# A minibinder against a DUF4367 domain

The surface this binder covers includes a hydrophobic helix, a beta strand available for backbone pairing, and nearby loops and strands bearing polar and aromatic side chains. It belongs to a DUF4367 domain-containing protein from Lachnospiraceae. All structures and binding effects here are inferred by computation, not observed.

Target: MYKKGMVIFCVVLMLMGCKAANQAEESVSLESSIAISKDDFLEEMKEMFEQSDNTFSYEDANKSILEGERVNITLNDSENMQVYIYESSDKAIEDAKRISLDGFSYTKSEGDEGMTTTIDWIDNPHFYKIQNIMILYLGNDETILDILSDSFGEQIAGS

Starting binder, 76 residues: MRRLTVEVKRKGRPPVELTIPLPDDADPPNAAAGFDPDAVVAFFEAVLGDPVEEVKLVFDDDGRPTGAVTVERRPA

Predicted structure:
Amino acid sequence: MYKKGMVIFCVVLMLMGCKAANQAEESVSLESSIAISKDDFLEEMKEMFEQSDNTFSYEDANKSILEGERVNITLNDSENMQVYIYESSDKAIEDAKRISLDGFSYTKSEGDEGMTTTIDWIDNPHFYKIQNIMILYLGNDETILDILSDSFGEQIAGS
Amino acid sequence: MRRLTVEVKRKGRPPVELTIPLPDDADPPNAAAGFDPDAVVAFFEAVLGDPVEEVKLVFDDDGRPTGAVTVERRPA
């Protein structure tokens, strides 16, 4: 009877999980308090991609494997990117270190214990980072890759 | 039809497997990225009453793979 309710409850918990808690702790973020605004960054990305004759839309998304606040981006109604916004550059750096160089695994360690997540992405992953923001592009469109590398530098992980 | 297949492995026990249909509006291109691994492991540990060694999540649309995630616990 309630088996589906337990699954929906689990999905809801994962959706609501850590949204508010870790953001409340940011108040002690000292020298790395310079952070790019989520809305400013998304607007700059939109402008950048639209000037290169791309359509750009975005929507807030649930938290995922990475700890940043996730935003889903759709380019040209078909290409997929994600932006992860962190409270500080240090937080983004910490999370980026957890990503394997090829972009297919994510490892969190707490002392001698750890959890490794292996992800079979739907396409080739390409991670970029700028200050408190991480960008994931899943795909191989050379025009998109050129825009990202020109704007944000060499990918920090991926294939 | 979009689906999620979950396989949970526990030490010394048969794997538990279930398949759940997904609504069309679930993170379709990045379905694998839309799950919190810590929450998934904690959920199955609570429901099954045993430590979980591994959770596999496989996403498909009418049998076409659309992503997968494998979460593994590493003991110290």

Initially, the binder's fourth strand pairs with target G114 to D120, its long loop reaches target S64, N72 and W121, and its helix meets target C10 and M14. Each mutant is compared with the parent sequence, the best design so far. Replacements are always in the binder, and target residues are labelled as such.

## The long loop and the pairing strand

Q: Does N30→Q carry a predicted binding penalty?

A: No, nor a bonus, so the parent sequence stays. In the loop, N30 rests on target Q82, whereas the longer glutamine lies against target W121 and L138. One set of contacts apparently substitutes for another.

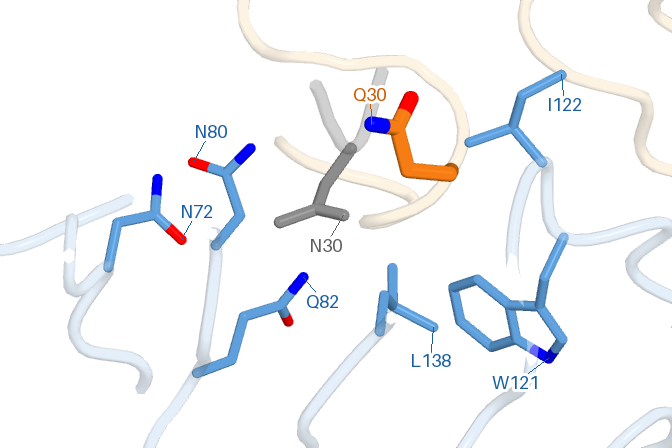
N30→Q near target Q82, W121 and L138, with the old side chain gray, the new one orange and target residues blue. Only one of the repeated predictions is pictured each time, with dashes for its possible hydrogen bonds; the description keeps to bonds found in a majority of the models.

Q: Is the E72→V mutant expected to be a poorer binder?

A: No, an equivalent one, and it is not adopted. The pose shifts, but this strand position still hydrogen-bonds to target T116 through the backbone, which valine can do as well as glutamate.

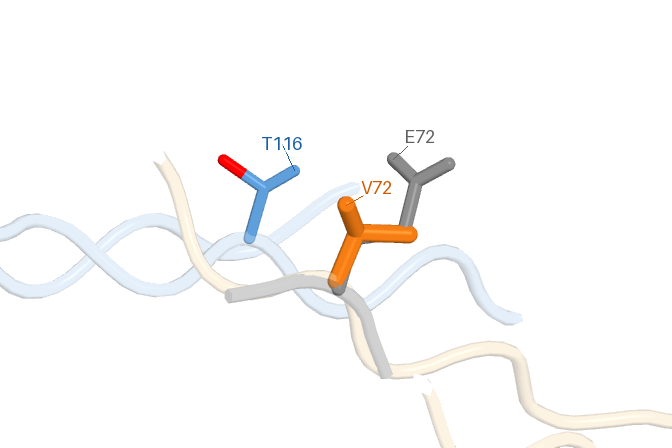
E72→V beside target T116.

Q: How does P29→E/A39→S compare with the parent sequence in predicted affinity?

A: It falls short. Loop residue P29 lies on target N80 and helix residue A39 grazes target M14, but the mutant cannot be placed reliably. Either a looser loop or a less stable helix could be responsible.

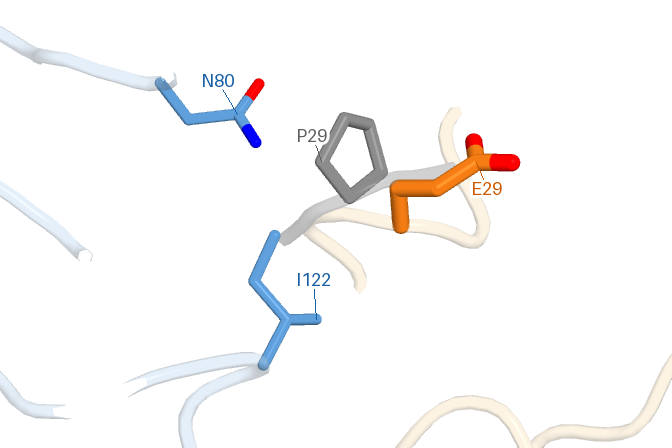
P29→E with target N80 and I122.

Q: Is the computed effect of G67→N/R74→F enhancing, neutral or detrimental?

A: Enhancing, and this becomes the parent sequence. G67 hardly reaches target D120, while asparagine settles against target I122. At the strand's other end, phenylalanine keeps arginine's backbone bond to target G114 and also spreads over target T107, S109 and D112 to M115. A flat ring plausibly suits the surface around a glycine, though the two replacements share the credit.

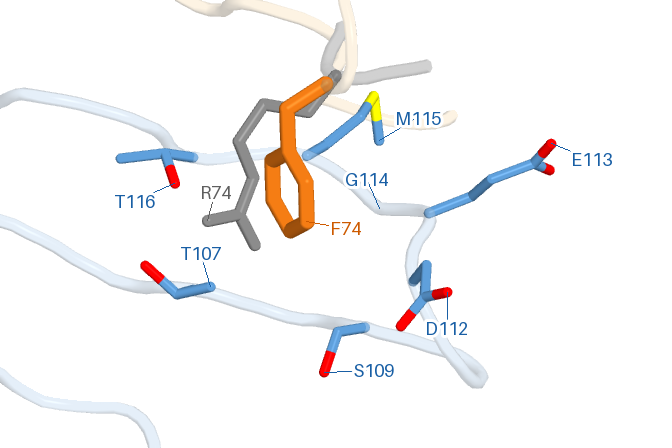
R74→F among target T107, S109 and D112 to T116.

Q: Where does A33→P stand in predicted binding?

A: Ahead, and it is carried forward. Like alanine, proline bonds through its backbone to target S64 and leans on target W121. The changes are nearby: D27 hydrogen-bonds to target N72, and N30 leaves target I122 and L138 to bond with target N80 and the backbone of target S78. Proline's rigidity may hold the loop in this arrangement.

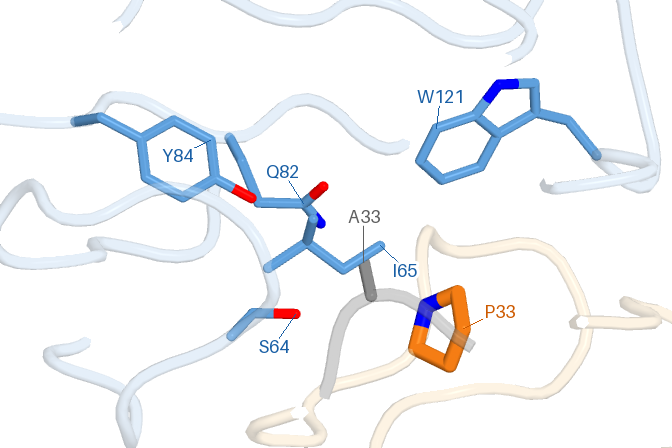
A33→P near target S64, I65 and W121.

Q: Does N30→S do anything to modelled binding?

A: Yes, it weakens it. Asparagine's bonds to target S78 and N80 vanish, leaving serine only brushing target S64, I119 and W121. D27 also loses target R70 and N72. Serine is probably too short to stand in for the amide.

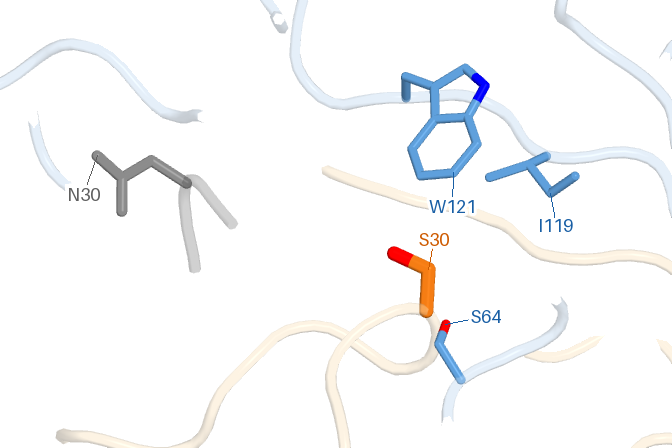
N30→S near target S64, I119 and W121, with the old binder laid onto the new pose.

## The strand's ends and the neighbouring loop

Q: Is any binding penalty predicted for A32→W/F74→W?

A: Yes, a penalty. A32 touches target W121, while W32 also reaches target I65, I119, F127 and L136 and makes backbone bonds to target R70 and Q82. W74 covers much the same patch as phenylalanine and adds a bond to target T116. Yet N30 loses target S78, A31 loses target N80 and T66 loses target I122. New contacts can come at the expense of existing ones.

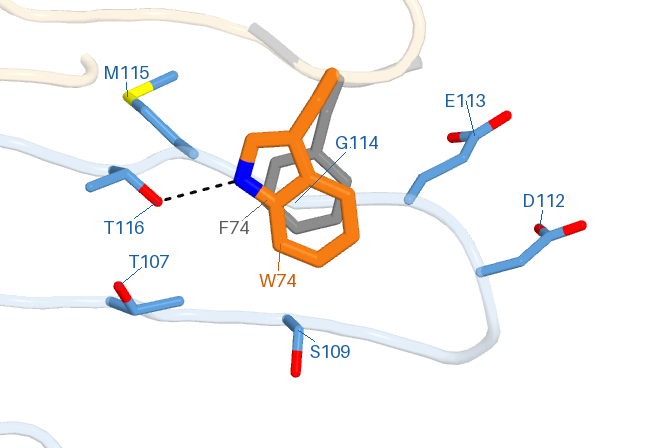
F74→W near target S109, G114 and T116, with the old binder laid onto the new pose.

Q: Should we expect T66→V to bind more poorly than the parent sequence?

A: Yes, it is computed to be poorer. Threonine, early in the pairing strand, sits against target I122, but the similarly shaped valine finds no lasting contact. D27's links to target R70 and N72 also disappear. The hydroxyl may help position this region.

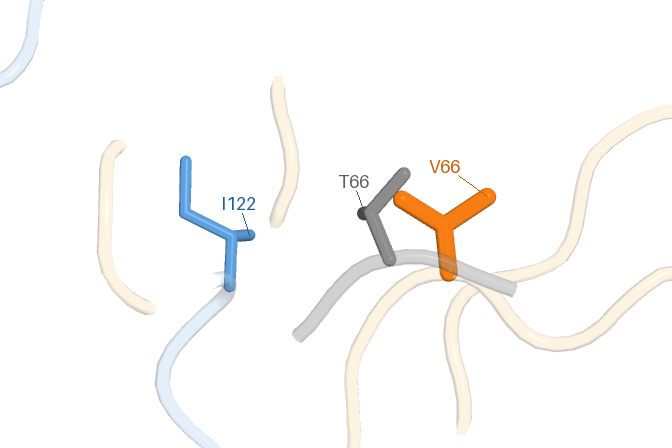
T66→V beside target I122.

Q: How does the predicted affinity of A68→P/F74→R compare?

A: It falls far short, and no dependable pose emerges. A68 pairs with target D120, and proline lacks the backbone NH that strand pairing uses. Arginine also removes the ring covering target G114 and M115. Since the starting design binds in the model with R74, proline is the likelier disruptor, but it is not tested alone.

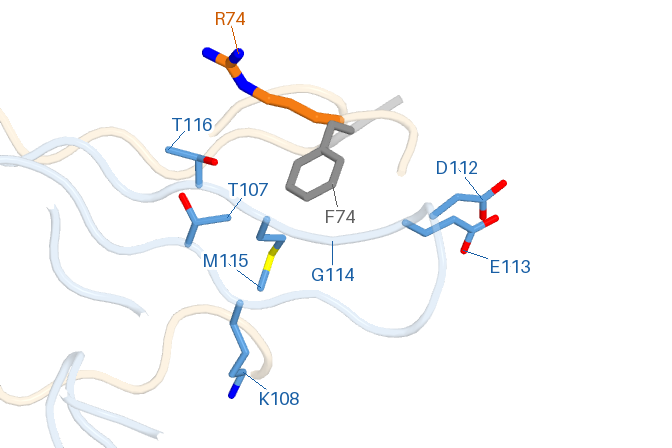
F74→R near target K108, G114 and M115, with the mutant laid onto the earlier design's pose.

Q: How would you classify the computed effect of F74→W alone?

A: Enhancing, and it joins the parent sequence. Tryptophan gives up target T107 but keeps the rest of phenylalanine's patch, adds target D112 and hydrogen-bonds to target T116. Its broad ring and NH donor seem suited to this partly polar surface. That points to A32→W as the burden in the earlier pair, perhaps through its bulk.

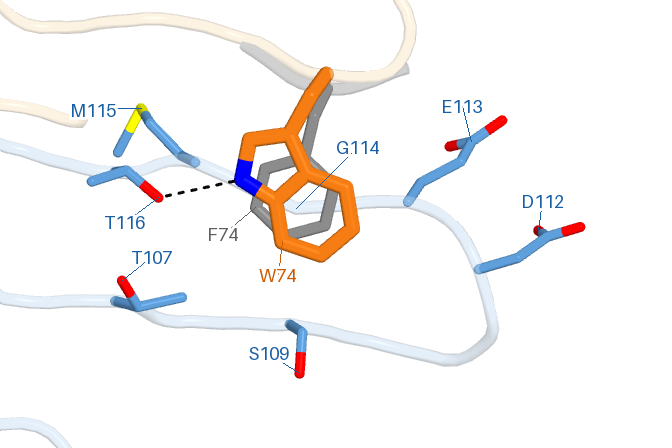
F74→W near target D112, G114 and T116, with the old binder laid onto the new pose.

Q: Where does W74→L stand against this parent sequence in modelled binding?

A: Far behind. Leucine retains the backbone bond and touches target G114 and M115, but loses target S109, D112, E113 and T116. Further off, P23 leaves target V12 and M16. Hydrophobicity alone seems insufficient without the ring's breadth.

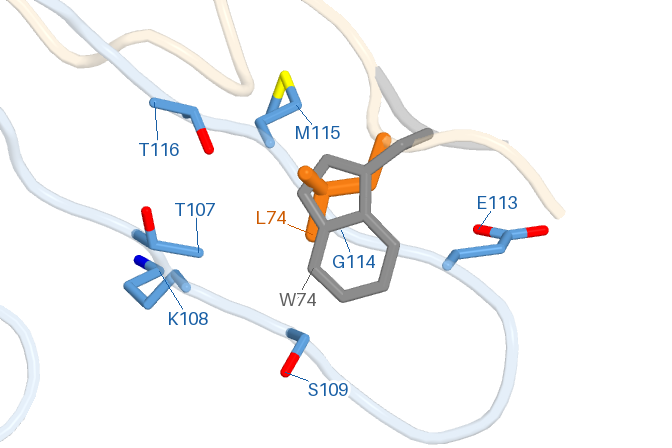
W74→L among target S109 and E113 to T116.

## The helical face and the surrounding contacts

Q: Does L18→I affect predicted binding at all?

A: Yes, it weakens it. Leucine, in the second strand, only skims target V7, and isoleucine makes no persistent contact. N30 loses its bonds to target S78 and N80, and P23 loses target V12. So small a local change does not readily explain these distant losses.

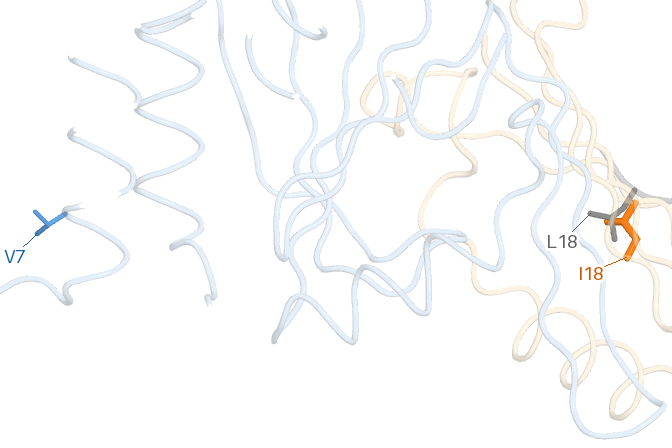
L18→I near target V7.

Q: Does E72→R bring a computed binding penalty?

A: It does. The backbone pairing with target T116 survives, so the contacts offer no explanation. The charge reversal may matter, although simply removing the charge with valine is neutral in the starting design.

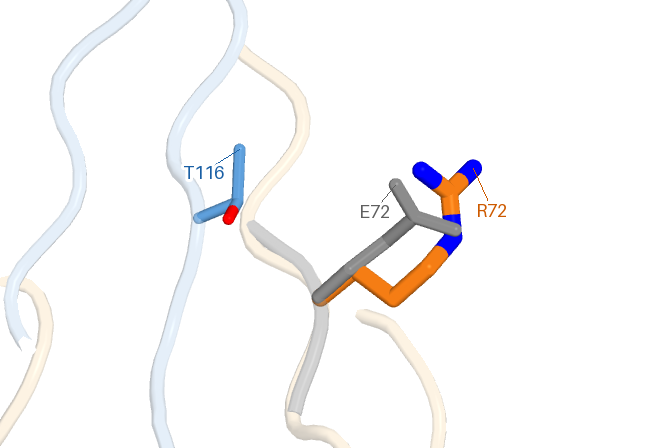
E72→R beside target T116.

Q: Is P33→A predicted to make a poorer binder?

A: Yes, a poorer one. Alanine keeps target S64 and W121 and even adds a backbone bond to target I65. However, N30 loses target S78, A31 loses target N80 and A32 loses target W121. This reversal supports the idea that proline organizes its neighbours.

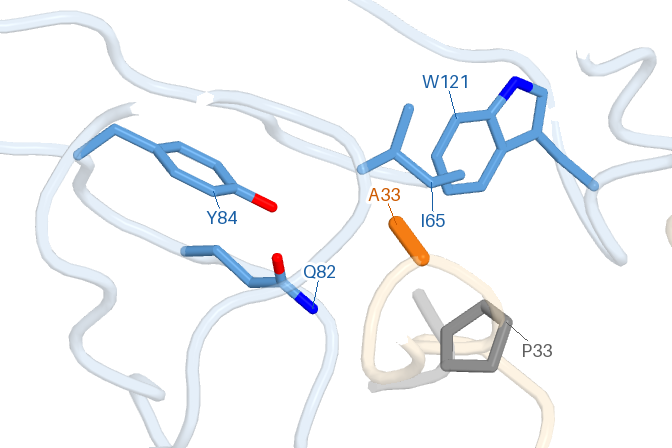
P33→A near target I65, Q82 and W121.

Q: How does D25→S compare in expected affinity?

A: It matches the parent sequence closely and is not adopted. The loop's backbone bond to target K19 goes, as do the contacts of L4 with target L15 and F44 with target V11. These appear dispensable in this mutant.

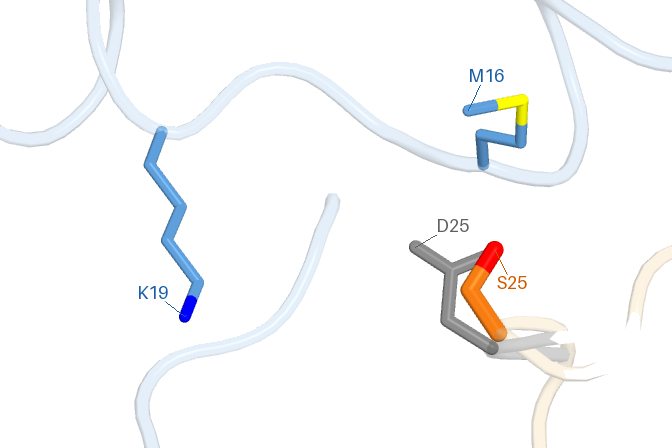
D25→S near target M16 and K19.

Q: Is N30→Q/G34→Y predicted to be enhancing, neutral or detrimental?

A: Strongly detrimental. Glutamine trades the bonds to target S78 and N80 for contact with target I122. G34 lies close to target L15, N62 to S64 and R70, whereas tyrosine rests only on target N62. The binder also loses contacts with the target helix. Tyrosine may crowd the loop, but glutamine could contribute too, since its neutral result dates from before N30 forms those bonds.

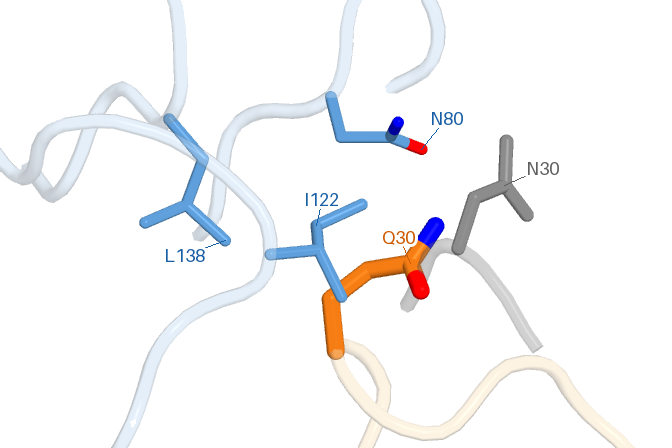
N30→Q near target N80, I122 and L138, with the old binder laid onto the new pose.

Q: Where does A39→L/E72→Y stand in computed binding?

A: Behind the parent sequence. Leucine approaches target M14 no more effectively than alanine. Tyrosine keeps the pairing with target T116 and adds packing there, while F35 loses its backbone bond to target S64. The contacts do not reveal which replacement is responsible.

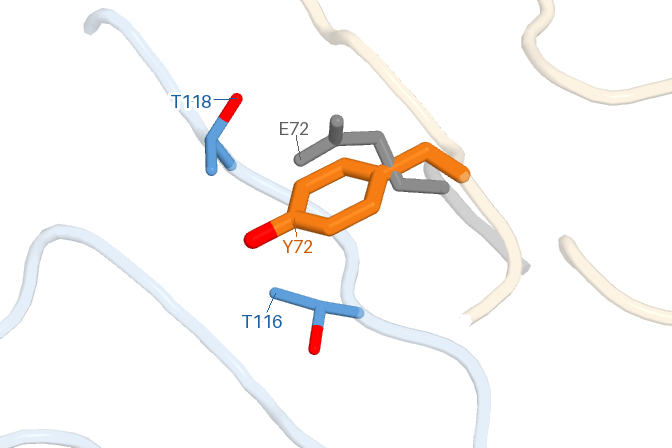
E72→Y beside target T116 and T118.

Q: Does N30→V/D38→N change predicted binding?

A: Yes, it weakens it greatly. Valine cannot make asparagine's side-chain bonds, and it moves to target S64, I119 and W121. In the binder helix, neutral N38 forfeits the salt bridge to target K108 and only grazes target M115. D27 also loses target R70 and N72. Several polar anchors go together, so their costs cannot be separated.

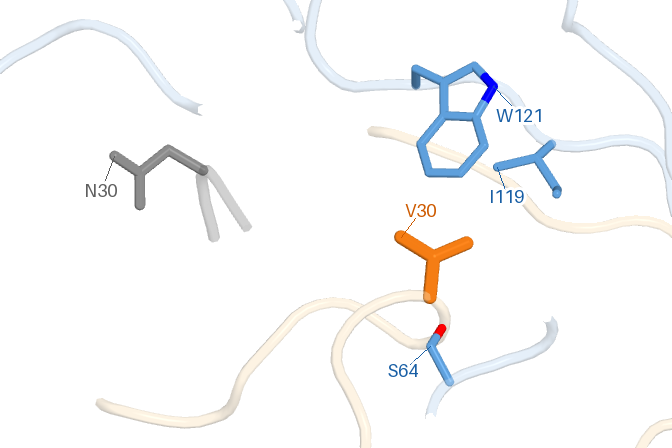
N30→V near target S64, I119 and W121, with the old binder laid onto the new pose.

Q: Is there a modelled binding penalty for F43→V?

A: Yes, a penalty. From the binder helix, phenylalanine covers target V7, C10, V11 and M14, while valine holds none of them steadily. This hydrophobic face seems to need a side chain with more reach.

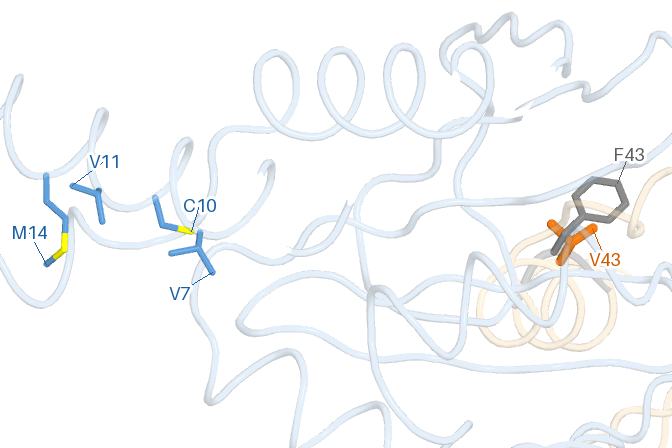
F43→V facing target V7, C10, V11 and M14.

## What the target wants

The best design carries A33→P/G67→N/R74→W and is predicted to bind far better than the starting binder, with a confidently modelled interface.

Final binder: MRRLTVEVKRKGRPPVELTIPLPDDADPPNAAPGFDPDAVVAFFEAVLGDPVEEVKLVFDDDGRPTNAVTVERWPA

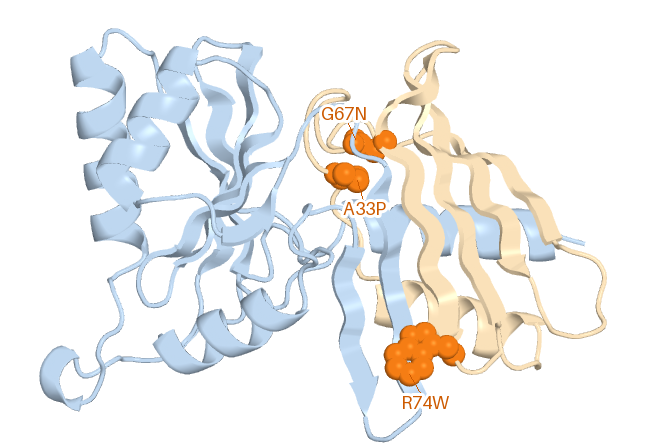
The final complex, with the target pale blue, the binder pale orange and side chains that differ from the start as orange spheres.

The predictions favor a strand that pairs with the target through binder positions 68, 70, 72 and 74. Position 74 does best with tryptophan, a broad ring that also bonds to target T116. At the other end, T66 and N67 meet target I122, though N67's own contribution is not isolated.

In the loop, they favor rigid proline at 33, asparagine at 30 for target S78 and N80, and small residues at 32 and probably 34. Acidic D27 and D38 complement target R70 and K108, while the large hydrophobic F43 covers the target helix.

The predictions argue against smaller aliphatic residues at 43 or 74, serine at 30, isoleucine at 18, valine at 66, arginine at 72 and probably proline within the pairing strand. Extra contacts are a poor bargain when they displace the loop's polar bonds.